A binder for this site on nuclear transport factor 2 from Dictyostelium discoideum faces a mixed chemical problem. A helix runs beside a strand, presenting charges of both signs, aliphatic side chains and exposed backbone groups. Covering the nonpolar surface also strips water from its polar neighbours, which then need new partners.

The target sequence is: MQSVDPQVVGVGKQFVEHYYGIFDSNRAGLTQIYQQQTTLTWEGKFLSGADAIVKHIVELPFQQTNRKINSIDCQQTYQPGIMITVTGTLIIDGEAKNQLKFVQVFNLASNNGSFLLINDFFRLVLD

The starting antibody Fv is: VH: EVQLVQSGAEVKKPGESLKISCKASGYSFTSYWINWVRQMPGKGLEWMGRIYPGDRDTNYAGKFKDQVTISADKSISTAYLQWSSLKASDTAMYYCARHYDDSSGYFDYWGQGTLVTVSS VL: DIQMTQSPSSLSASVGDRVTITCRASQDIRNYLNWYQQKPGKAPKLLIYDASYLETGVPSRFSGSGSGTDFTFTISSLQPEDIATYYCQQYDNYPYTFGQGTKVEIK

The predicted pose of the binder on its target:
């Protein structure tokens, strides 16, 4: 009874798997996801538009990343869309010692039967 | 397409060693957990343990800890389940299965299973 | 370990019947409960995750409900292809554990 629409959860989880699949294999491929209207706040730095966002991500100082995802929470938004909150641990260059906790928030807007990434927030979580 | 392809059936004698495999394709092997699940003849499903190939973090169910070894080889996208000394009670079907995130421990893709028969 | 008890152990029903399977956990597992279908000679297939969410491509005649310790799996109108053993599985705490299974047959 009290639950999120299964289609919203399904779409949100599929988006996260797709996004990190690209990020962790070939970050330049994120041009398929980021739009002209997308904004990213990455550790407090605000970036607007696909070119600036992808340039920032490609230029991050690491070769290989993997993610141990802890949680993925999804809710429908008004006008309509999907808000997604992800928590997990970023593993840099295959090193168990280089584990950084993070949270990331994606806001997807509904667009003619599909979803577009509109807002993105990435934060490392300090103890 | 996501696939988990397991090694073929095994017929062994007690005391022999065995290593069975689960080869992944169609996704980023190092970003998903691989689980091993046992099904004894005519019985239900038992979770044995898992590995995260990205950092080799492992978790075992208590009854299987020190009875088997779970490992992975990232270079060939393959997870393994290994016994140093098989017992007749190890006769079972063994499945590998993946899951993505720790908070949603559901197994969306499964291997076809590997039948292990251990008899004198 | 968290014990998962399914009821019934087996059942027979006619095509079109409503089928209900219950799963009880030995402690509160919130909604961290999944349902799988295993057809004879095949690997298990995920049907429902987190108590009530339908996996992609699973027919809408399958549903799940519950939270805490008591969970229900329902087939609203049994079809011939639904002959299988159904398992619940919790992931609230290690080790992950399965129910003993419920075998569903057609009369």
């Amino acid at each position: 009874m009290q639950s999120v629409d299964p289609q919203v959860v399904g779409v949100g989880k599929q988006f996260v798997e797709h996004y990190y699949g690209i990020f962790d294999s070939n970050r330049a491929g994120l041009t398929q996801i980021y739009q002209q209207q997308t904004t990213l706040t990455w550790e407090g730095k605000f970036l607007s538009g696909a070119d600036a966002i992808v340039k920032h991500i490609v230029e991050l100082p690491f070769q290989q990343t993997n993610r141990k995802i802890n949680s993925i929470d999804c809710q429908q938004t008004y006008q309509p869309g999907i808000m997604i909150t992800v928590t997990g641990t970023l593993i840099i260059d295959g090193e168990a010692k280089n584990q950084l906790k993070f949270v990331q928030v994606f806001n997807l807007a509904s667009n003619n039967g599909s979803f577009l990434l509109i807002n993105d927030f990435f934060r490392l979580v300090l103890d | 397409e996501v696939q988990l392809v397991q090694s073929g059936a095994e017929v062994k004698k007690p005391g022999e060693s065995l290593k069975i495999s689960c080869k992944a394709s169609g996704y980023s092997f190092t970003s998903y957990w691989i689980n091993w699940v046992r099904q004894m003849p005519g019985k239900g499903l038992e979770w044995m343990g898992r590995i995260y190939p990205g950092d080799r973090d492992t978790n075992y169910a208590g009854k299987f800890k020190d009875q088997v070894t779970i490992s992975a080889d990232k270079s060939i996208s393959t997870a393994y389940l290994q016994w140093s000394s098989l017992k007749a009670s190890d006769t079972a079907m063994y499945y590998c299965a993946r899951h993505y995130d720790d908070s949603s421990g559901y197994f969306d893709y499964w291997g076809q299973g590997t039948l292990v028969t251990v008899s004198s | 370990d968290i014990q998962m008890t399914q009821s019934p152990s087996s059942l027979s029903a006619s095509v079109g019947d409503r089928v209900t399977i219950t799963c009880r956990a030995s402690q509160d597992i919130r909604n961290y409960l999944n349902w799988y279908q295993q057809k004879p000679g095949k690997a298990p297939k995920l049907l429902i995750y987190d108590a009530s969410y339908l996996e992609t491509g699973v027919p809408s005649r399958f549903s799940g409900s519950g939270s805490g310790t008591d969970f229900t799996f329902t087939i609203s109108s049994l079809q011939p292809e639904d002959i299988a053993t159904y398992y619940c599985q919790q992931y609230d705490n290690y080790p992950y554990t399965f129910g003993q299974g419920t075998k569903v047959e057609i009369k």

Every structure here, and every gain, loss or tie, is estimated by computation rather than measured. Numbering is sequential along each chain. Binder residues carry VH or VL, and residues without a prefix belong to the target. Each round modifies the incumbent, the best design so far.

## Round 1

VH R56S + VH N59Y + VL D92K + VL Y94L alters positions in CDR-H2 and CDR-L3 that have no lasting contact with the target. The variant is predicted to bind more tightly and becomes the incumbent.

The new residues also stay clear of the target. Elsewhere, VH Ser103 trades a hydrogen bond to the Asn70 backbone for one to that of Ile72. The contacts do not explain the gain.

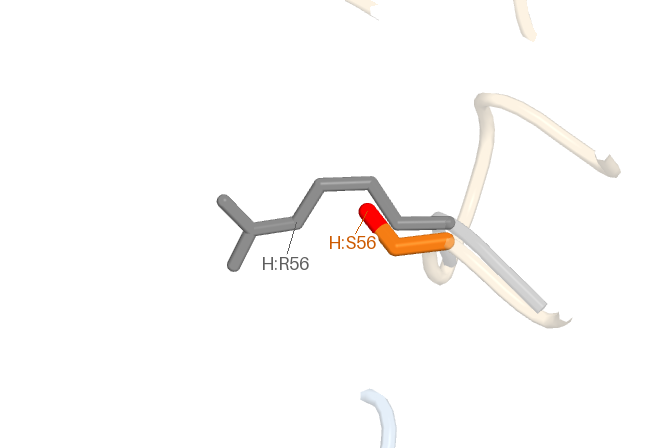
VH R56S is shown with no target residue near enough to draw; in close-ups, old side chains are gray, new ones orange and target residues blue. These views use one predicted model apiece and draw its polar contacts as dashes; the discussion ignores those that don't recur across predictions.

## Round 2

In CDR-H2, VH Asp55 forms a salt bridge with Lys68, hydrogen-bonds to Gln99 and touches Ile91 and Ala96, while VL Thr56 lies outside the interface. VH D55S + VL T56R is strongly disfavored by the calculation.

No reliable binding mode emerges. Losing the carboxylate beside Lys68 is the likeliest cause, although the added arginine may contribute.

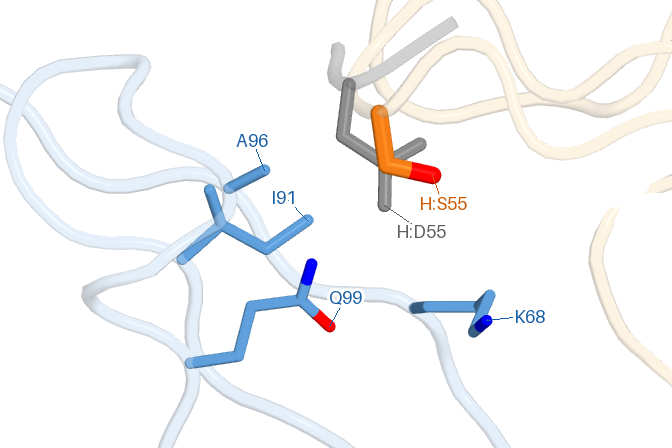
VH D55S is shown with Lys68, Ile91, Ala96 and Gln99.

## Round 3

Next comes VH D101Q + VH D102L + VL Y53F + VL T56S. In CDR-H3, VH Asp101 rests against Ile69 and Ile72, and VH Asp102 pairs backbones with Ile69. In CDR-L2, VL Tyr53 bonds to the Val4 backbone and covers Pro6 and Val9; VL Thr56 has no partner.

The modelled interface deteriorates sharply, leaving the placement uncertain. Removing two charges and a hydroxyl may cost polar interactions, but no single change can be blamed.

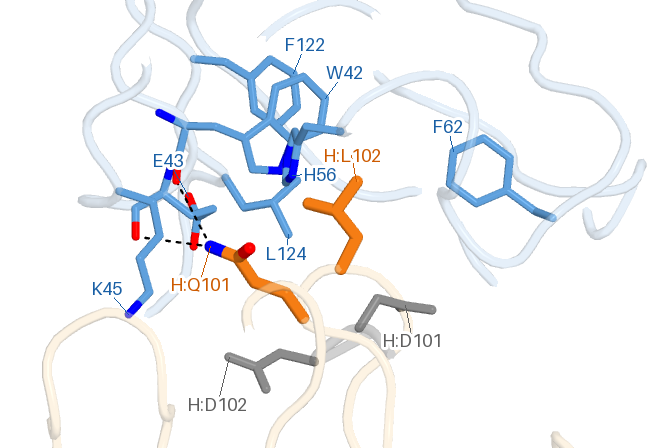
VH D101Q + VH D102L, with the old binder overlaid on the new pose, appears with Trp42, Glu43, Lys45, His56 and Phe62.

## Round 4

The changes are VH S28R + VH Y59N + VH S103D + VH S104W. VH Ser28 and VH Tyr59 lack stable contacts, VH Ser103 follows the strand from Asn70 to Ile72, and VH Ser104 hydrogen-bonds to Lys13. The calculation slightly favors the set, which is carried forward.

The pose shifts. VH Arg28 reaches from CDR-H1 to the backbones of Asp24 and Thr65, the VH Asp103 backbone bonds to Lys13, and VH Trp104 lies against Lys13, Val16, Ile69 and Ile72. The larger side chains probably add useful surface, partly offset by lost contacts with Lys68, Ile91 and Gln99.

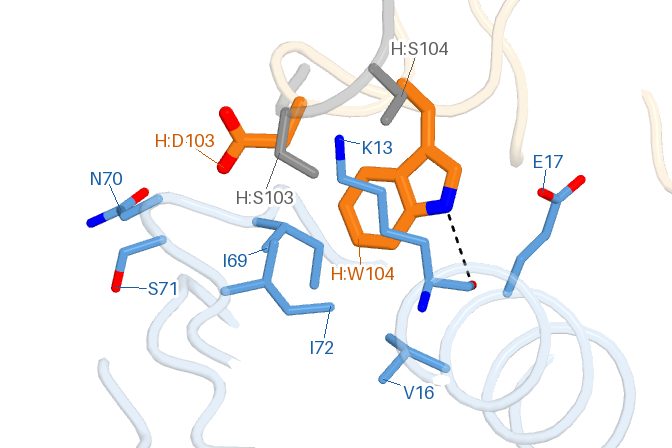
VH S103D + VH S104W, with the old binder overlaid on the new pose, appears with Lys13, Val16, Glu17 and Ile69 through Ile72.

## Round 5

VH Asp103 contacts Lys13 and Ile72, VL Asp50 forms a salt bridge with Lys13, and VL Glu55 has no regular partner. With VH D103S + VL D50E + VL E55Q, the design is predicted to bind more weakly.

VL Glu50 keeps the salt bridge, and VH Ser103 bonds to the backbones of Asn70 and Ser71. Hydrogen bonds lost elsewhere, to Asn66, Ile69 and Lys13, may account for the decline.

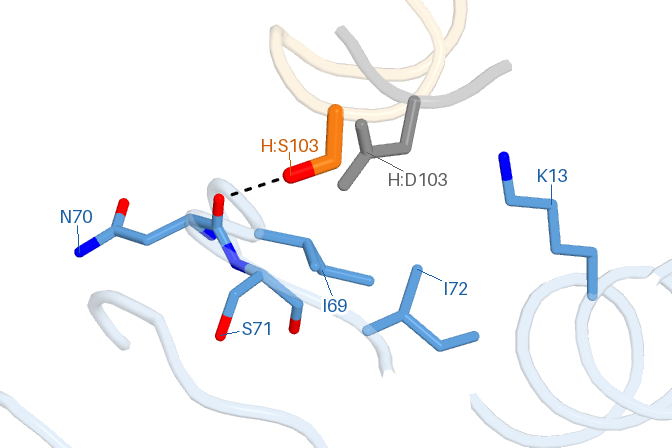
VH D103S is shown with Lys13 and Ile69 through Ile72.

## Round 6

VH S31H + VH D103S + VL Y53N replaces a serine grazing Asp24 and Asn66, the aspartate beside Lys13 and Ile72, and a tyrosine now resting on Gln7 and Gly10. Predicted binding is much weaker.

The complex has no dependable geometry. Crowding by histidine or loss of the aromatic ring could matter, but both are conjecture.

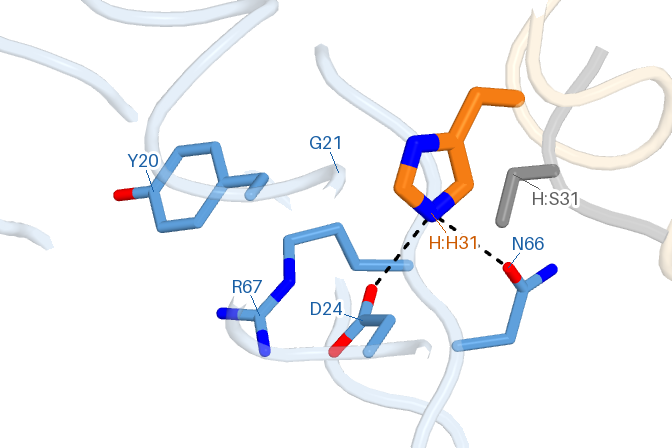
VH S31H is shown with Tyr20, Gly21, Asp24, Asn66 and Arg67.

## Round 7

VH S31N + VH D108H + VL Y53H revisits the same serine and tyrosine, and replaces an aspartate close to the like-charged Glu17. The calculation strongly disfavors it.

Again the binder cannot be placed with confidence. Any relief of charge repulsion appears to be outweighed, for reasons that remain unclear.

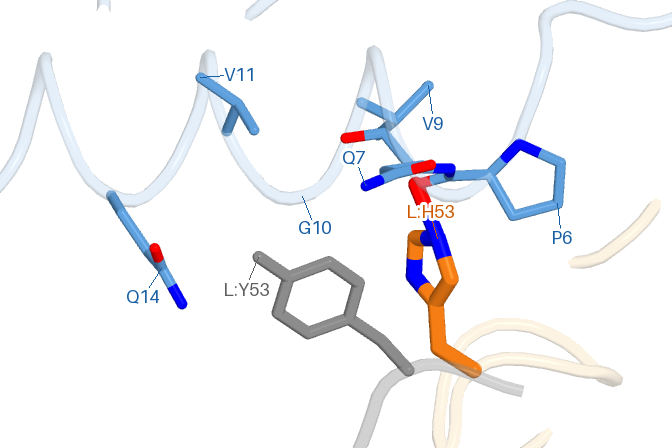
VL Y53H is shown with Pro6, Gln7, Val9, Gly10, Val11 and Gln14.

## Round 8

VH D103S + VL D50Y + VL Y53N removes two aspartates that contact Lys13, along with the ring over Gln7 and Gly10. Predicted binding is essentially unchanged, so the incumbent stays.

VH Ser103 pairs backbones with Asn70 and VL Asn53 touches Pro6, while VL Tyr50 finds no partner. Strand contacts may compensate for the lost salt bridge. Since two of these changes also occur in round 6, suspicion there falls on VH S31H, though the backgrounds differ.

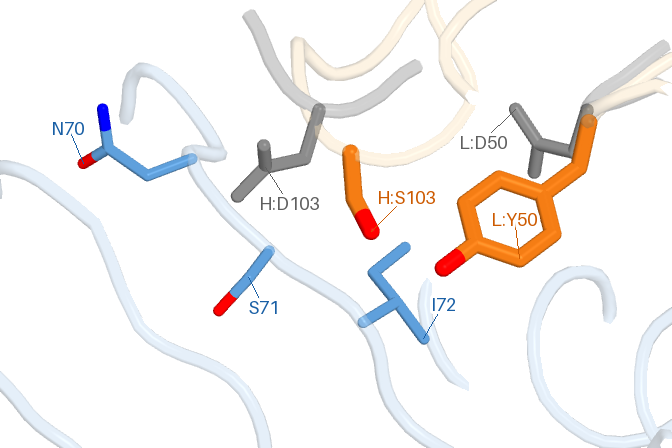
VH D103S + VL D50Y, with the old binder overlaid on the new pose, appears with Asn70, Ser71 and Ile72.

## Round 9

VH Arg28 engages Asp24, Ser25 and Thr65, VH Asp101 meets Lys68 and Ile69, and VH Tyr106 only brushes Lys13. With VH R28Y + VH D101Y + VH Y106V, the modelled interface deteriorates.

In a shifted pose, VH Tyr28 touches Gly21, VH Tyr101 spreads over Val16, Glu17, Ile69 and Ile72, and VH Val106 is disengaged. The added packing apparently fails to repay the hydrogen bonds that arginine and aspartate made to the target backbone.

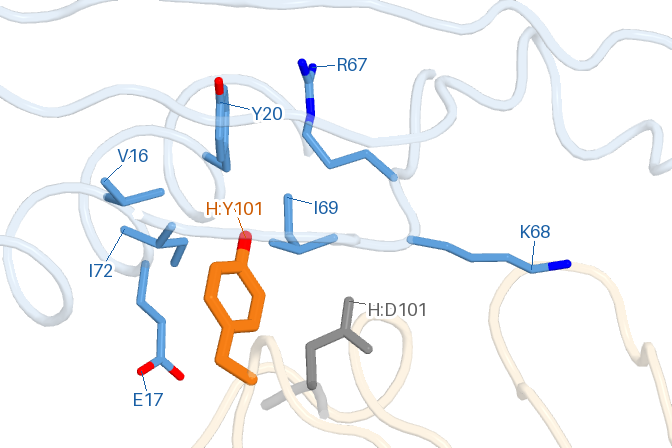
VH D101Y is shown with Val16, Glu17, Tyr20, Arg67, Lys68, Ile69 and Ile72.

## Round 10

VH S31N + VH D103S + VL D50Y + VL E55Q alters the serine near Asp24 and Asn66, both aspartates at Lys13, and an unengaged glutamate. The design is predicted to bind more tightly and takes over as incumbent.

VH Asn31 hydrogen-bonds to Asn66 and the Tyr20 backbone, and VH Ser103 to the backbones of Asn70 and Ile72. Neither new VL residue holds a contact. Compared with round 8, the advantage may come from the longer reach of VH Asn31 or from keeping VL Tyr53, though VL E55Q cannot be excluded.

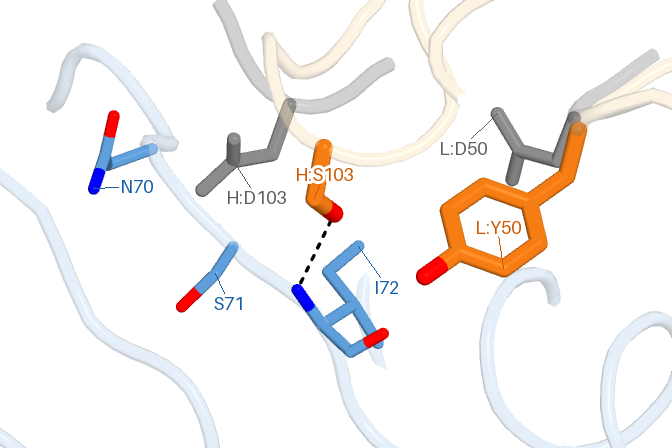
VH D103S + VL D50Y is drawn with Asn70, Ser71 and Ile72, the old binder superposed on the new pose.

## Round 11

VH S103T + VH G105A adds a methyl group both to the serine along Asn70 to Ile72 and to a glycine without contacts. The calculation is about neutral, and neither change is kept.

VH Thr103 reproduces the serine's contacts, while VH Ala105 adds none. There seems to be room for both methyls, but little net benefit.

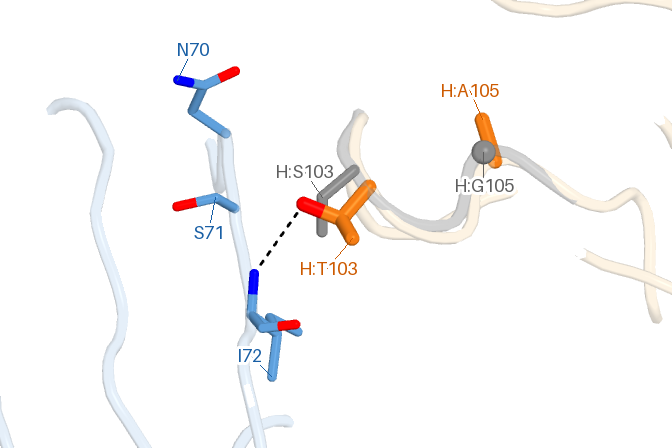
VH S103T + VH G105A is shown with Asn70, Ser71 and Ile72.

## Round 12

VH Asp102 pairs its backbone with Ile69 and Asn70 and leans on the latter. VH D102Q alone leaves predicted binding about level, and the incumbent remains.

Glutamine preserves these contacts. The hydrogen bonds belong to the main chain, which probably explains why the charge is dispensable.

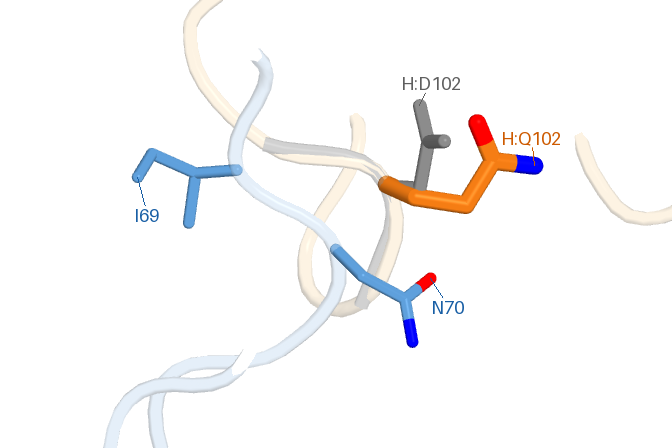
VH D102Q is shown with Ile69 and Asn70.

## Round 13

VH Asp101 now forms a salt bridge with Lys13 while sitting against Ile69 and Ile72. VH D101E lengthens it by one methylene, and the design is predicted to bind far more weakly.

Glutamate keeps those contacts and even adds Ser71 and a hydrogen bond to the Ile72 backbone, so local contacts do not explain the loss. The longer chain may displace the binder, as rearranged CDR-H1 contacts suggest. Conserving charge does not guarantee conserving fit.

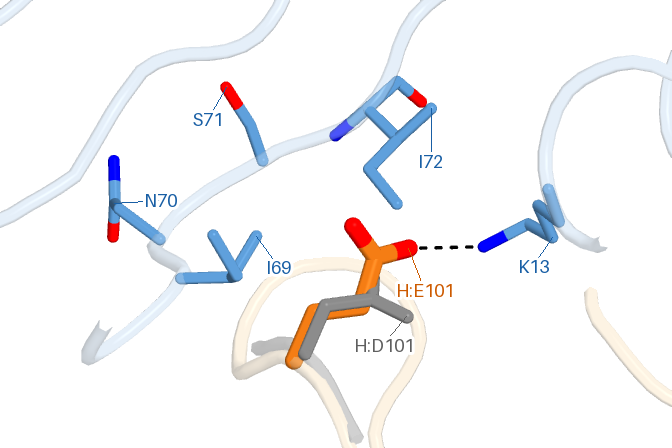
VH D101E is shown with Lys13 and Ile69 through Ile72.

## Round 14

VH Y32R + VH S103F + VH W104E replaces a tyrosine bonded to Glu17, the serine along the strand, and a tryptophan now touching Val9 and bonded to the Ile72 backbone. The modelled interface deteriorates severely.

No trustworthy pose remains. Arginine could in principle pair with Glu17, but losing two contacting rings and putting bulk against the strand plausibly costs more.

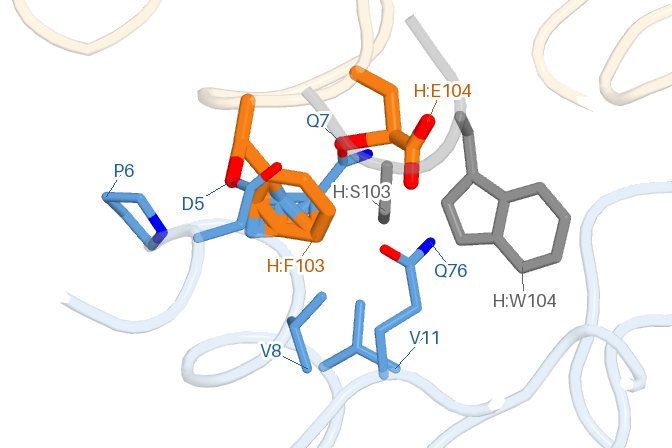
VH S103F + VH W104E, with the old binder overlaid on the new pose, appears with Asp5 through Val8, Val11 and Gln76.

## What the target asks of a binder

The best design is that of round 10, predicted to bind far more tightly than the start, with a confidently modelled interface. It carries VH S28R + VH S31N + VH R56S + VH S104W + VL D50Y + VL E55Q + VL D92K + VL Y94L.

Its sequence is: VH: EVQLVQSGAEVKKPGESLKISCKASGYRFTNYWINWVRQMPGKGLEWMGRIYPGDSDTNYAGKFKDQVTISADKSISTAYLQWSSLKASDTAMYYCARHYDDSWGYFDYWGQGTLVTVSS VL: DIQMTQSPSSLSASVGDRVTITCRASQDIRNYLNWYQQKPGKAPKLLIYYASYLQTGVPSRFSGSGSGTDFTFTISSLQPEDIATYYCQQYKNLPYTFGQGTKVEIK

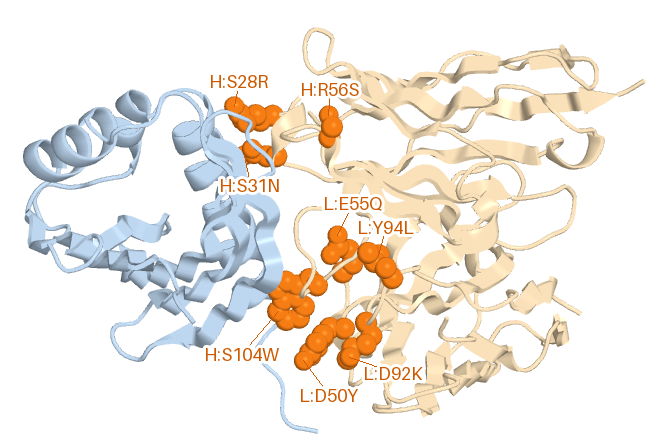
The final complex is shown with the target pale blue, the binder pale orange and side chains that differ from the start as orange spheres.

The predictions favor a CDR-H3 that hydrogen-bonds along the backbone from Ile69 to Ile72. VH position 102 accepts aspartate or glutamine, and VH position 103 suits serine or threonine. Beside them, a short carboxylate at VH position 101 meets Lys13, while aromatic VH Tyr100, VH Trp104 and VH Tyr106 cover the helix.

Around this core, the favored design pairs Lys68 with VH Asp55 and VH Asp57, Glu17 with VH Tyr32, and the Val4 to Val9 segment with VL Tyr53. VH Arg28 and VH Asn31 supply hydrogen bonds near Asp24 and Asn66. These preferences rest on modelled contacts and grouped changes, so they are less certain.

The clearest thing to avoid is lengthening VH Asp101. The predictions also disfavor combinations that remove the VH Asp55 carboxylate, put histidine at VH position 31, or place a bulky ring at VH position 103 while stripping other aromatics from the interface.